# Supplementary Note: Nanobody Changes at a Helix and Strand Surface of a Bacterial Pyrophosphokinase

## Sequences and site

The target is 2-amino-4-hydroxy-6-hydroxymethyldihydropteridine pyrophosphokinase from Lentisphaerota, an enzyme of folate biosynthesis; the sequence shown may be one domain of it. The binder is a nanobody, a single antibody domain that binds mainly through three loops, CDR1 to CDR3.

Target sequence: MNCWQRWQILQMQSPHSSSTAEQSEQKSTGSFNPVLLSFGGNLDGTMERFERALRRLSMSGFNVLKVSGPLVNPAVGCEPGAGDFTNISVLGDWNGTPLELLDLTQSIEVEEGRPADHPHWVSRTIDIDIILMGFQTIDHPRLKVPHPLAASRDFVLVPSREILPQELMRFLEKA

Starting nanobody sequence: DVQLQASGGGSVQAGGSLRLSCVASQNISSFISMGWYRQVPGSQRERVALIMGQIISYAGSVEGRFTISRDNAKNSIYLQMNNLKPEDSAVYYCRALRLRDYWGQGTQVTVSS

Predicted starting complex, target first:
Amino acid sequence: MNCWQRWQILQMQSPHSSSTAEQSEQKSTGSFNPVLLSFGGNLDGTMERFERALRRLSMSGFNVLKVSGPLVNPAVGCEPGAGDFTNISVLGDWNGTPLELLDLTQSIEVEEGRPADHPHWVSRTIDIDIILMGFQTIDHPRLKVPHPLAASRDFVLVPSREILPQELMRFLEKA
Amino acid sequence: DVQLQASGGGSVQAGGSLRLSCVASQNISSFISMGWYRQVPGSQRERVALIMGQIISYAGSVEGRFTISRDNAKNSIYLQMNNLKPEDSAVYYCRALRLRDYWGQGTQVTVSS
């Protein structure tokens, strides 16, 4: 178990959606569909990875509206050279389906996890979790929204409070 | 399209200060990030400072000496460079990111020992 996985267990267990199962959920597009994402990383170059992820999301139709400041936690008890744990929250507008967004965030995690010297290897160097999609409740085998552990995680709540509208923040806190 | 105009470079003695300015032709709140990069001839361009939403990040070699700031009303970012060293001598470029990269023309900073 690497430092990032151990840190997540110490704060709260985070089930990560992993699926090859196809899910199609047609979403009727309105003018504004707010989505809250949570990013995490602890390796050298975390800020560069976050920037690349935001660019890739933007190129794929996720309209980035706000990016929080970082919440940084020390890498206590980790291997020498491990960086601090850094989390940010991202608010954006998404007019695709929830499962299309999940596919996109998972593809970004895979792209950022592929080391240059071992391109066939994939490791998790960035986590991107879908936390809220407006006031929706989604209960799908691949995707639970609001994220079931979000209300118990300070590394989600603290950055999110900086950028969420008050109504969505209250909804998140009661999830 | 997006135009970035960098200015404020010049020559100073070691220990001196300079303030760089970058003015964008469009509303800077629409960019994912903006920042400063620098390049010495024969080397790759390196990131000096980044501002991305509320995130501010610096290269280790300039942390504590340089400060990036943003003024949305003037569509500008700035780089306050204090306690300058000869190794800070470079062409400094403003960069903005949205769907693609946008680069300014650069401004020369020369620090004499």

All structures and outcomes here are computed predictions; none comes from a binding assay. Residues are numbered sequentially along each chain.

The modelled site centers on a target helix running from Thr46 to Met59. It offers hydrophobic side chains (Met47, Phe50, Leu54, Met59) among charged ones (Glu48, Glu51, Arg55). Beside it lie strand residues Val67, Thr86 and Ile88 and the loop Ser68 to Pro70. In the starting pose, the binder's CDR1 and CDR3 cover the middle and far end of the helix, while CDR2 spans Met47 and the strands. Binder Arg47 and Arg95 form salt bridges with target Glu48 and Glu51, and binder Asp101 forms one with target Arg55.

Each step changes one or two binder residues in the baseline, the most favorable design so far. A change is carried forward only if the prediction improves.

## CDR1 and its neighbors on the helix

The first step is I32V. Binder Ile32, in CDR1, packs against target Leu54. The change is computed to be strongly unfavorable, and the baseline stands. The model gives no reliable placement for Val32, so its contacts cannot be read. Valine is also hydrophobic but smaller, and probably fills less of the space beside Leu54.

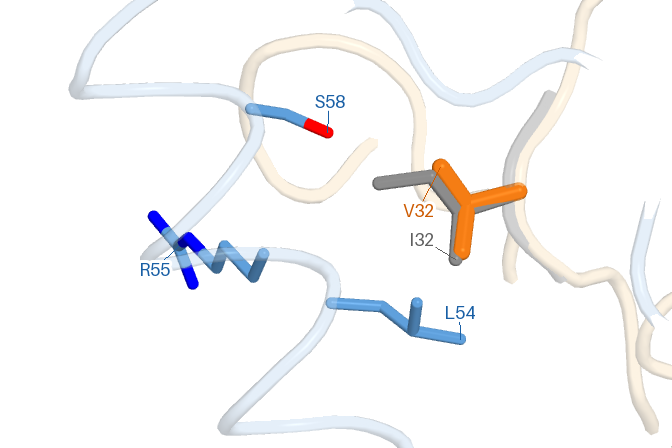
I32V beside target Leu54, Arg55 and Ser58, with the old side chain in gray, the new one in orange and the target's residues in blue. Each close-up shows one of several predicted models, with close polar atoms joined by dashes; the text follows the consensus of the predictions, so the two can differ.

The next step pairs S33F in CDR1 with S57N in CDR2. Ser33 hydrogen-bonds to target Glu51 and packs against it; Ser57 only grazes Met47. Together the changes are expected to reduce affinity greatly, and neither is kept. No dependable pose emerges for either new residue. Phenylalanine's side chain cannot hydrogen-bond to Glu51 as serine can, a likely cost, but the pairing leaves each share unknown.

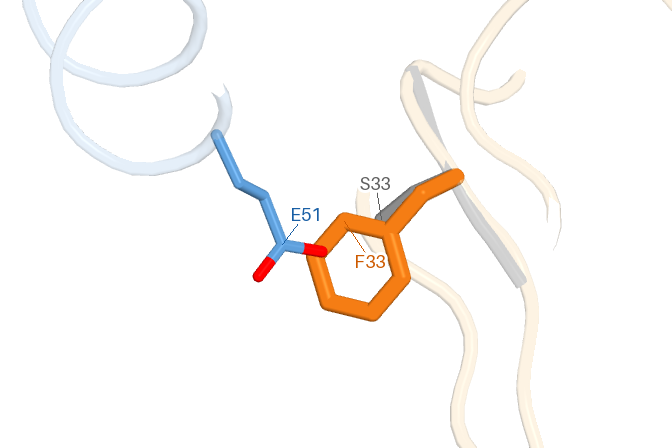
S33F beside target Glu51.

Another pair joins I55N in CDR2 to R98Q in CDR3. Ile55 packs on target Met47 and Ile88, while Arg98 makes slight contact with Arg55. Predicted affinity is much lower, so the baseline is unchanged. The new contacts remain unresolved. Polar asparagine is probably a poor match for the hydrophobic surface of Met47 and Ile88, though the effect of R98Q cannot be separated from it.

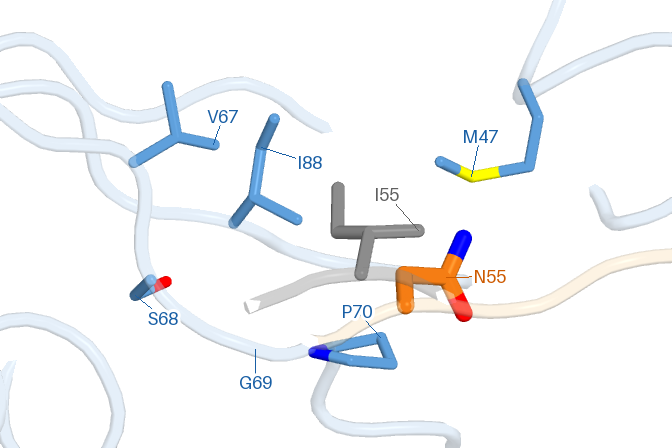
I55N near target Met47, Val67, Ser68, Gly69, Pro70 and Ile88.

## CDR3 at the far end of the helix

L99Y changes a CDR3 leucine that packs on target Ser58. It is predicted to be harmful, by a clear but not large margin, and is dropped. Tyr99 makes only light contact with Ser58 and Met59. The larger, more polar side chain seems to settle less well here than leucine.

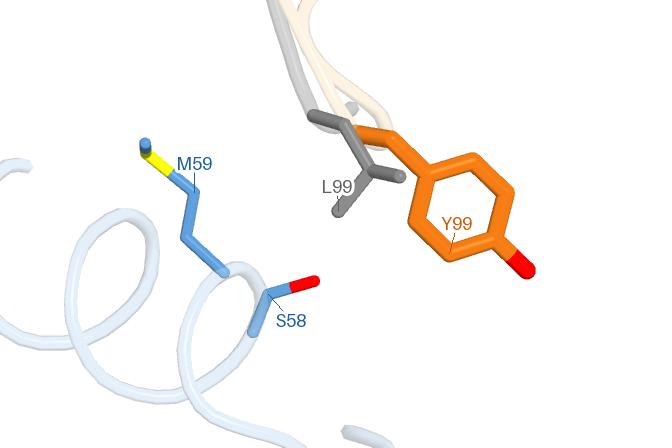
L99Y near target Ser58 and Met59.

R98Q returns, this time with R100M. Both CDR3 arginines lie at the edge of the interface, each lightly touching target Arg55. The pair is computed to be unfavorable, and both arginines stay. Neither replacement has a trustworthy position. Removing positive charge near Arg55 might have been expected to ease repulsion, so the contacts do not explain this result.

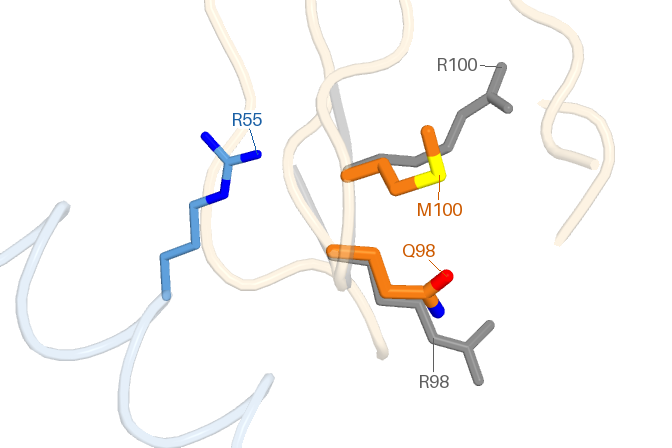
R98Q and R100M near target Arg55.

## CDR2 at the strand edge, and CDR1 again

Q54Y alters a CDR2 residue whose backbone hydrogen-bonds to the backbone of target Val67. Predicted affinity falls sharply, and Gln54 is retained. The pose of Tyr54 is too uncertain to interpret. A backbone bond does not depend directly on the side chain, but a bulky aromatic ring may disturb the backbone's position.

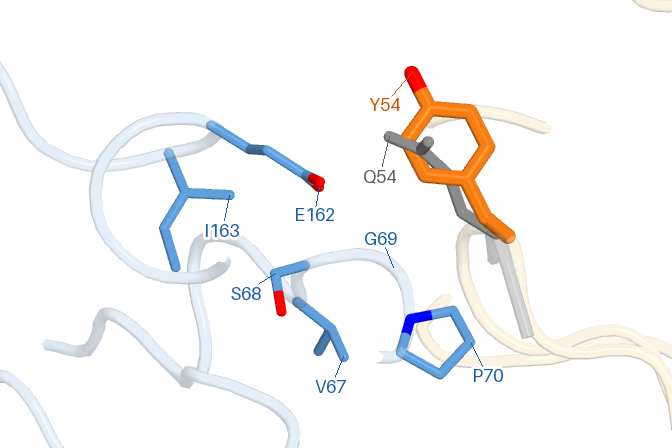
Q54Y near target Val67, Ser68, Gly69, Pro70, Glu162 and Ile163.

I32M revisits the CDR1 residue that packs on Leu54, now with a longer, more flexible hydrophobic side chain. The change is predicted to be very harmful, and Ile32 remains. Again the model offers no confident arrangement. Since valine and methionine are both hydrophobic, hydrophobicity alone does not seem to be enough; the size and shape of isoleucine probably matter too.

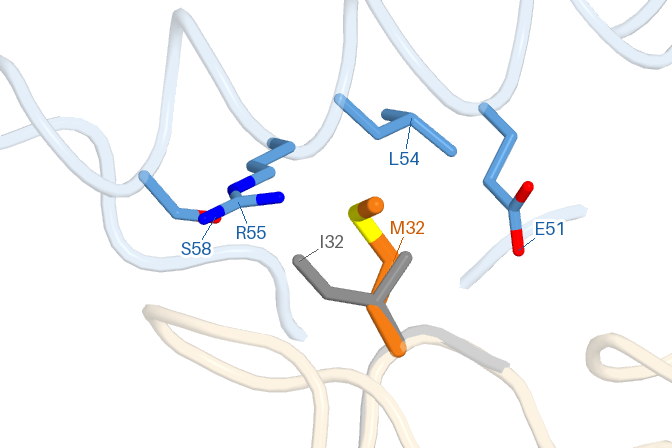
I32M near target Glu51, Leu54, Arg55 and Ser58.

S57D places a negative charge in CDR2 where serine only brushes target Met47. The change is computed to be strongly favorable, and Asp57 joins the baseline. Asp57 now packs on Met47, while Ile32 gains contact with Arg55 and Gln54 with Ser68. The larger side chain can reach Met47 better than serine, but these contacts do not fully account for so large a gain.

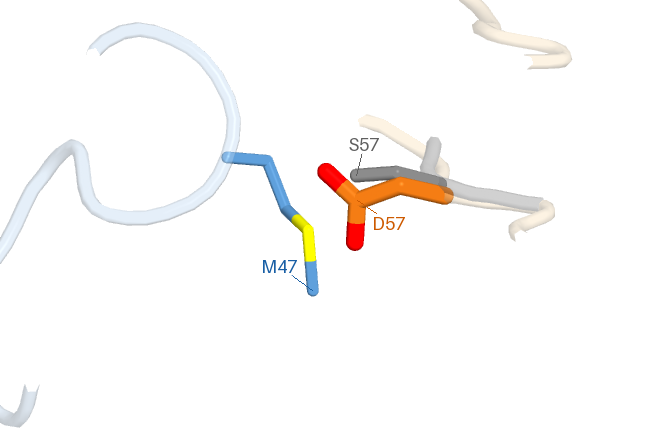
S57D beside target Met47.

A paired step combines D57G in CDR2 with L97R in CDR3. Asp57 packs on Met47, and Leu97 packs on Glu51 and Arg55. The pair is expected to reduce affinity greatly, so Asp57 and Leu97 both stay. The new residues cannot be placed with confidence. Glycine has no side chain with which to cover Met47, and Arg97 would bring positive charge toward Arg55; either could contribute.

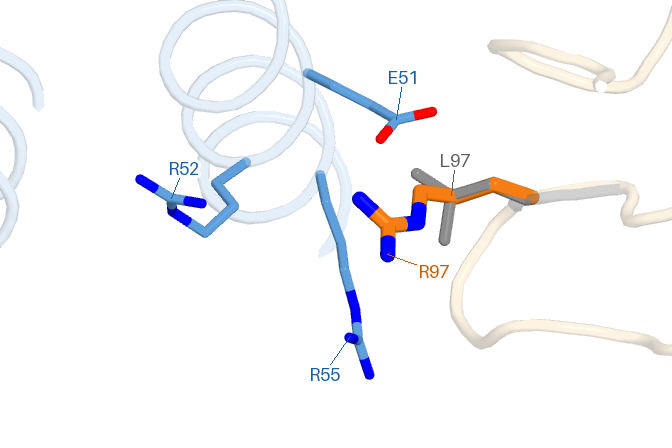
L97R near target Glu51, Arg52 and Arg55.

## CDR3 beside Arg55 and Met59

L99Q again tests the leucine at the far end of the helix. In the current baseline, Leu99 makes a backbone hydrogen bond to target Arg55 and packs on Ser58 and Met59. Glutamine is predicted to be harmful, a plain loss, and is not kept. Gln99 has only weak contact with Arg55, Ser58 and Met59. Binder Asp101 gains a salt bridge with Arg55, yet Ile32 loses its packing there. A polar side chain probably suits Met59 less well than leucine does.

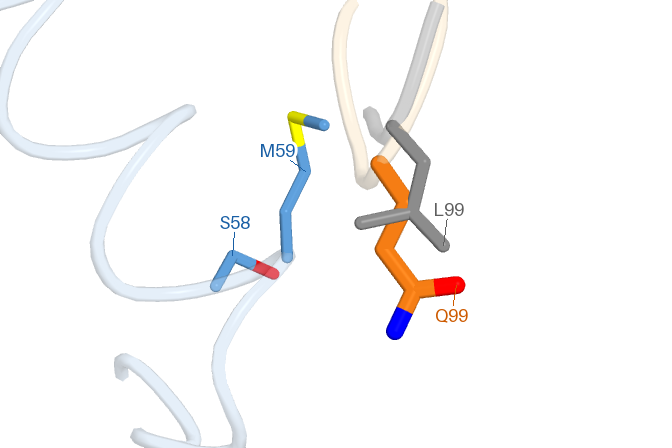
L99Q near target Ser58 and Met59.

## CDR2 over Met47 and the strands

I55Y exchanges an isoleucine that packs on target Met47, Val67 and Ile88 for an aromatic residue. Predicted affinity is higher, and Tyr55 enters the baseline. Tyr55 keeps Met47 and Ile88, gives up Val67, and adds Phe50 and Pro70; binder Leu50 and Met52 also come to pack on Met47. The larger aromatic side chain likely covers more of this hydrophobic patch.

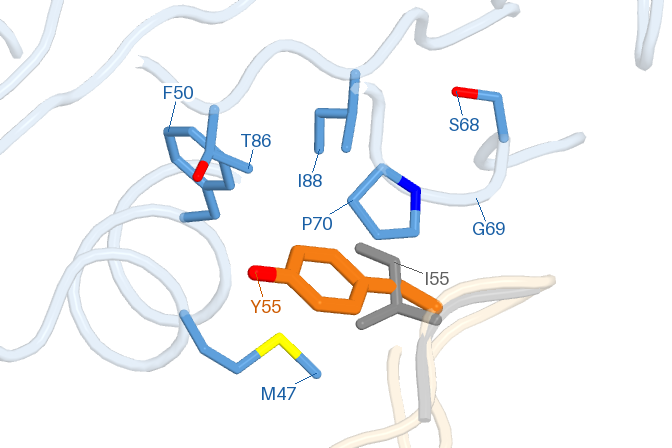
I55Y near target Met47, Phe50, Ser68, Gly69, Pro70, Thr86 and Ile88.

L50F enlarges the neighboring CDR2 leucine, which packs on Met47. This change is computed to be unfavorable, and Leu50 is kept. Phe50 of the binder packs on target Glu51 instead of Met47. Met52 also loses Met47, and Tyr55 loses target Phe50 and Ile88. The extra bulk probably disrupts the hydrophobic cluster.

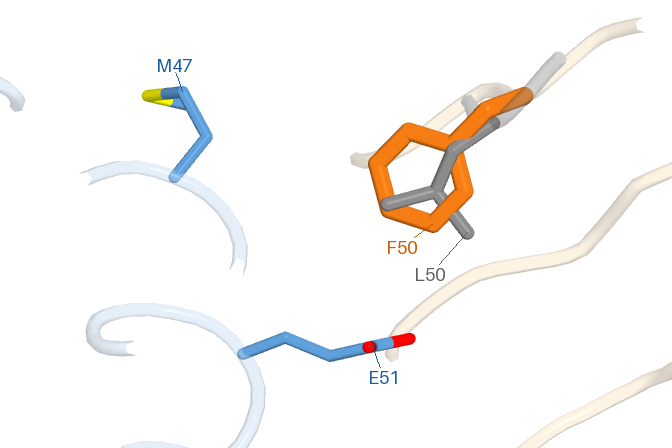
L50F near target Met47 and Glu51.

## CDR3 and CDR2 together

L97F replaces the CDR3 leucine that packs on target Glu51 and Arg55. It is expected to reduce affinity by a wide margin, so the baseline holds. Phe97 touches both residues and adds Leu54, but the whole pose shifts. Met52 loses Glu51 and Leu54, Ile32 loses Arg55, and new contacts form with Val67, Pro70 and Val72. The ring is probably too large to fit without moving its neighbors.

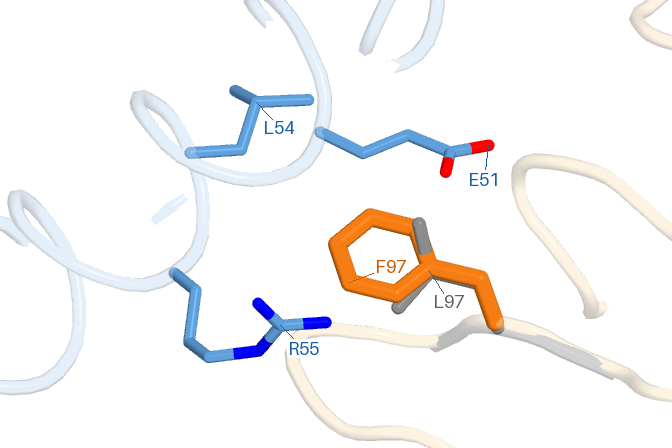
L97F near target Glu51, Leu54 and Arg55.

L97I and L99F are made together. Leu97 packs on Glu51 and Arg55; Leu99 packs on Ser58 and Met59 and hydrogen-bonds to Arg55 through its backbone. The combination is predicted to be severely harmful, and both leucines remain. With no reliable pose for the new residues, the contacts cannot show which change matters more, though altered side-chain shape is a plausible common cause.

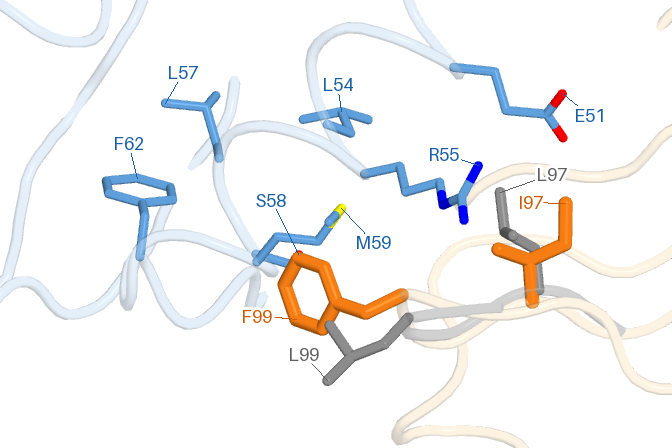
L97I and L99F near target Glu51, Leu54, Arg55, Leu57, Ser58, Met59 and Phe62.

Y55T and L99R act at opposite ends of the site. Tyr55 packs on Met47, Phe50, Pro70 and Ile88, while Leu99 has the contacts just described. Predicted affinity is lower, and neither change is adopted. Thr55 keeps Met47 and its side chain hydrogen-bonds to the backbone of Ser68, but the other packing is gone. Arg99 only lightly meets Arg55, Ser58 and Met59. Lost hydrophobic cover and like charges near Arg55 are both plausible causes.

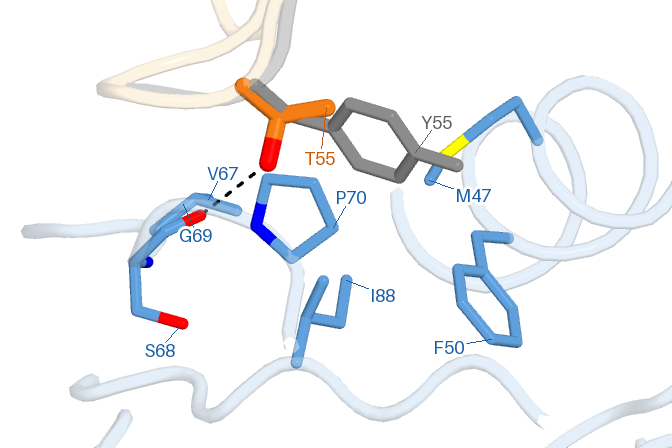
Y55T near target Met47, Phe50, Val67, Ser68, Gly69, Pro70 and Ile88.

R100Y replaces a CDR3 arginine that makes slight contact with Arg55. The change is predicted to be harmless, with essentially no difference, and Arg100 stays in the baseline. Tyr100 has no steady contact with the target, consistent with a position that contributes little.

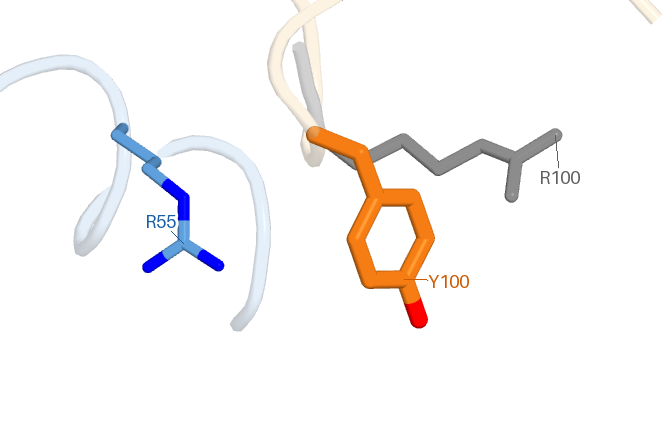
R100Y near target Arg55.

Y55W in CDR2 is combined with D101E in CDR3. Tyr55 packs on Met47, Phe50, Pro70 and Ile88; Asp101 has no steady target contact in this baseline. The pair is computed to be favorable, a plain gain, and both changes are carried forward. Trp55 keeps all four contacts and adds Thr86, while Glu101 still lacks a steady contact. Ser33 also packs on Glu51. The larger aromatic surface of tryptophan is the likelier source of the gain, but a contribution from D101E cannot be excluded.

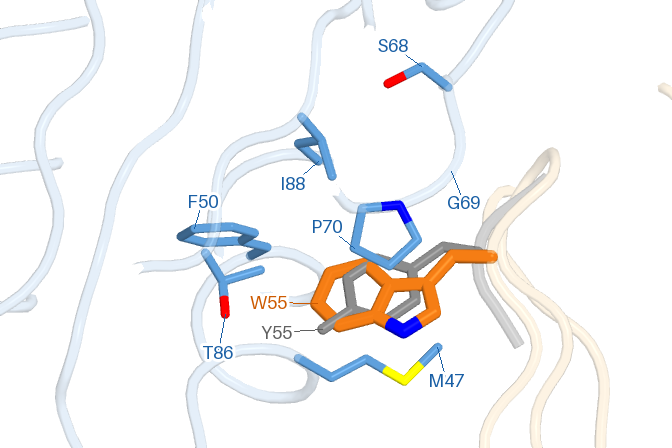
Y55W near target Met47, Phe50, Ser68, Gly69, Pro70, Thr86 and Ile88.

## The resulting design

The best design overall carries I55W (reached through tyrosine), S57D and D101E. Its predicted affinity is much higher than that of the starting nanobody, and its modelled interface is confident.

Final nanobody sequence: DVQLQASGGGSVQAGGSLRLSCVASQNISSFISMGWYRQVPGSQRERVALIMGQWIDYAGSVEGRFTISRDNAKNSIYLQMNNLKPEDSAVYYCRALRLREYWGQGTQVTVSS

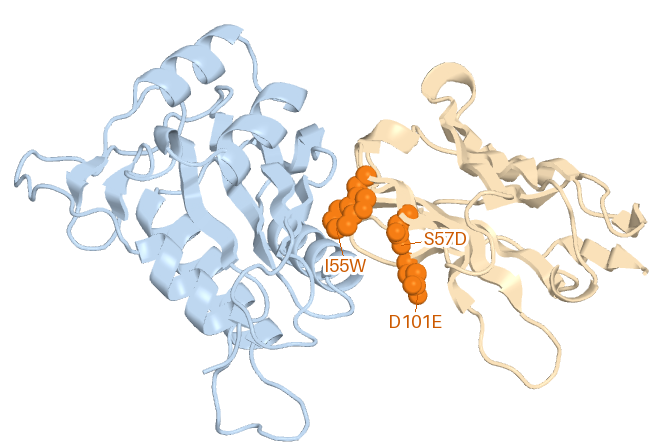
The whole final complex, with the target in pale blue, the binder in pale orange and the side chains that differ from the start as orange spheres.

## What this target wants from a binder

The predictions favor a broad aromatic residue at binder position 55, over target Met47, Phe50, Pro70 and Ile88. Tyrosine improves on isoleucine, and tryptophan appears better still, though it was tried only alongside D101E. Asparagine and threonine fare poorly there, each in a pair. Nearby, leucine at 50 is preferred to phenylalanine, and aspartate at 57 to serine, for reasons the contacts only partly reveal.

Over the middle of the helix, position 32 favors isoleucine: both valine and methionine are predicted to be much worse. Ser33 and Arg95 offer polar and charged partners for Glu51, as Arg47 does for Glu48. Replacing Ser33 with phenylalanine looks unwise, although that change was tested only in a pair. At 54, tyrosine is best avoided, since the backbone there bonds to Val67.

Leucine is the safest choice at 97 and 99. Phenylalanine at 97 and tyrosine or glutamine at 99 are each unfavorable alone; the other replacements failed only in pairs. Position 100 tolerates tyrosine, while the role of Arg98 remains unsettled. In general, the predictions favor adding aromatic surface over the Met47 patch and leaving the closely packed residues along the helix as they are.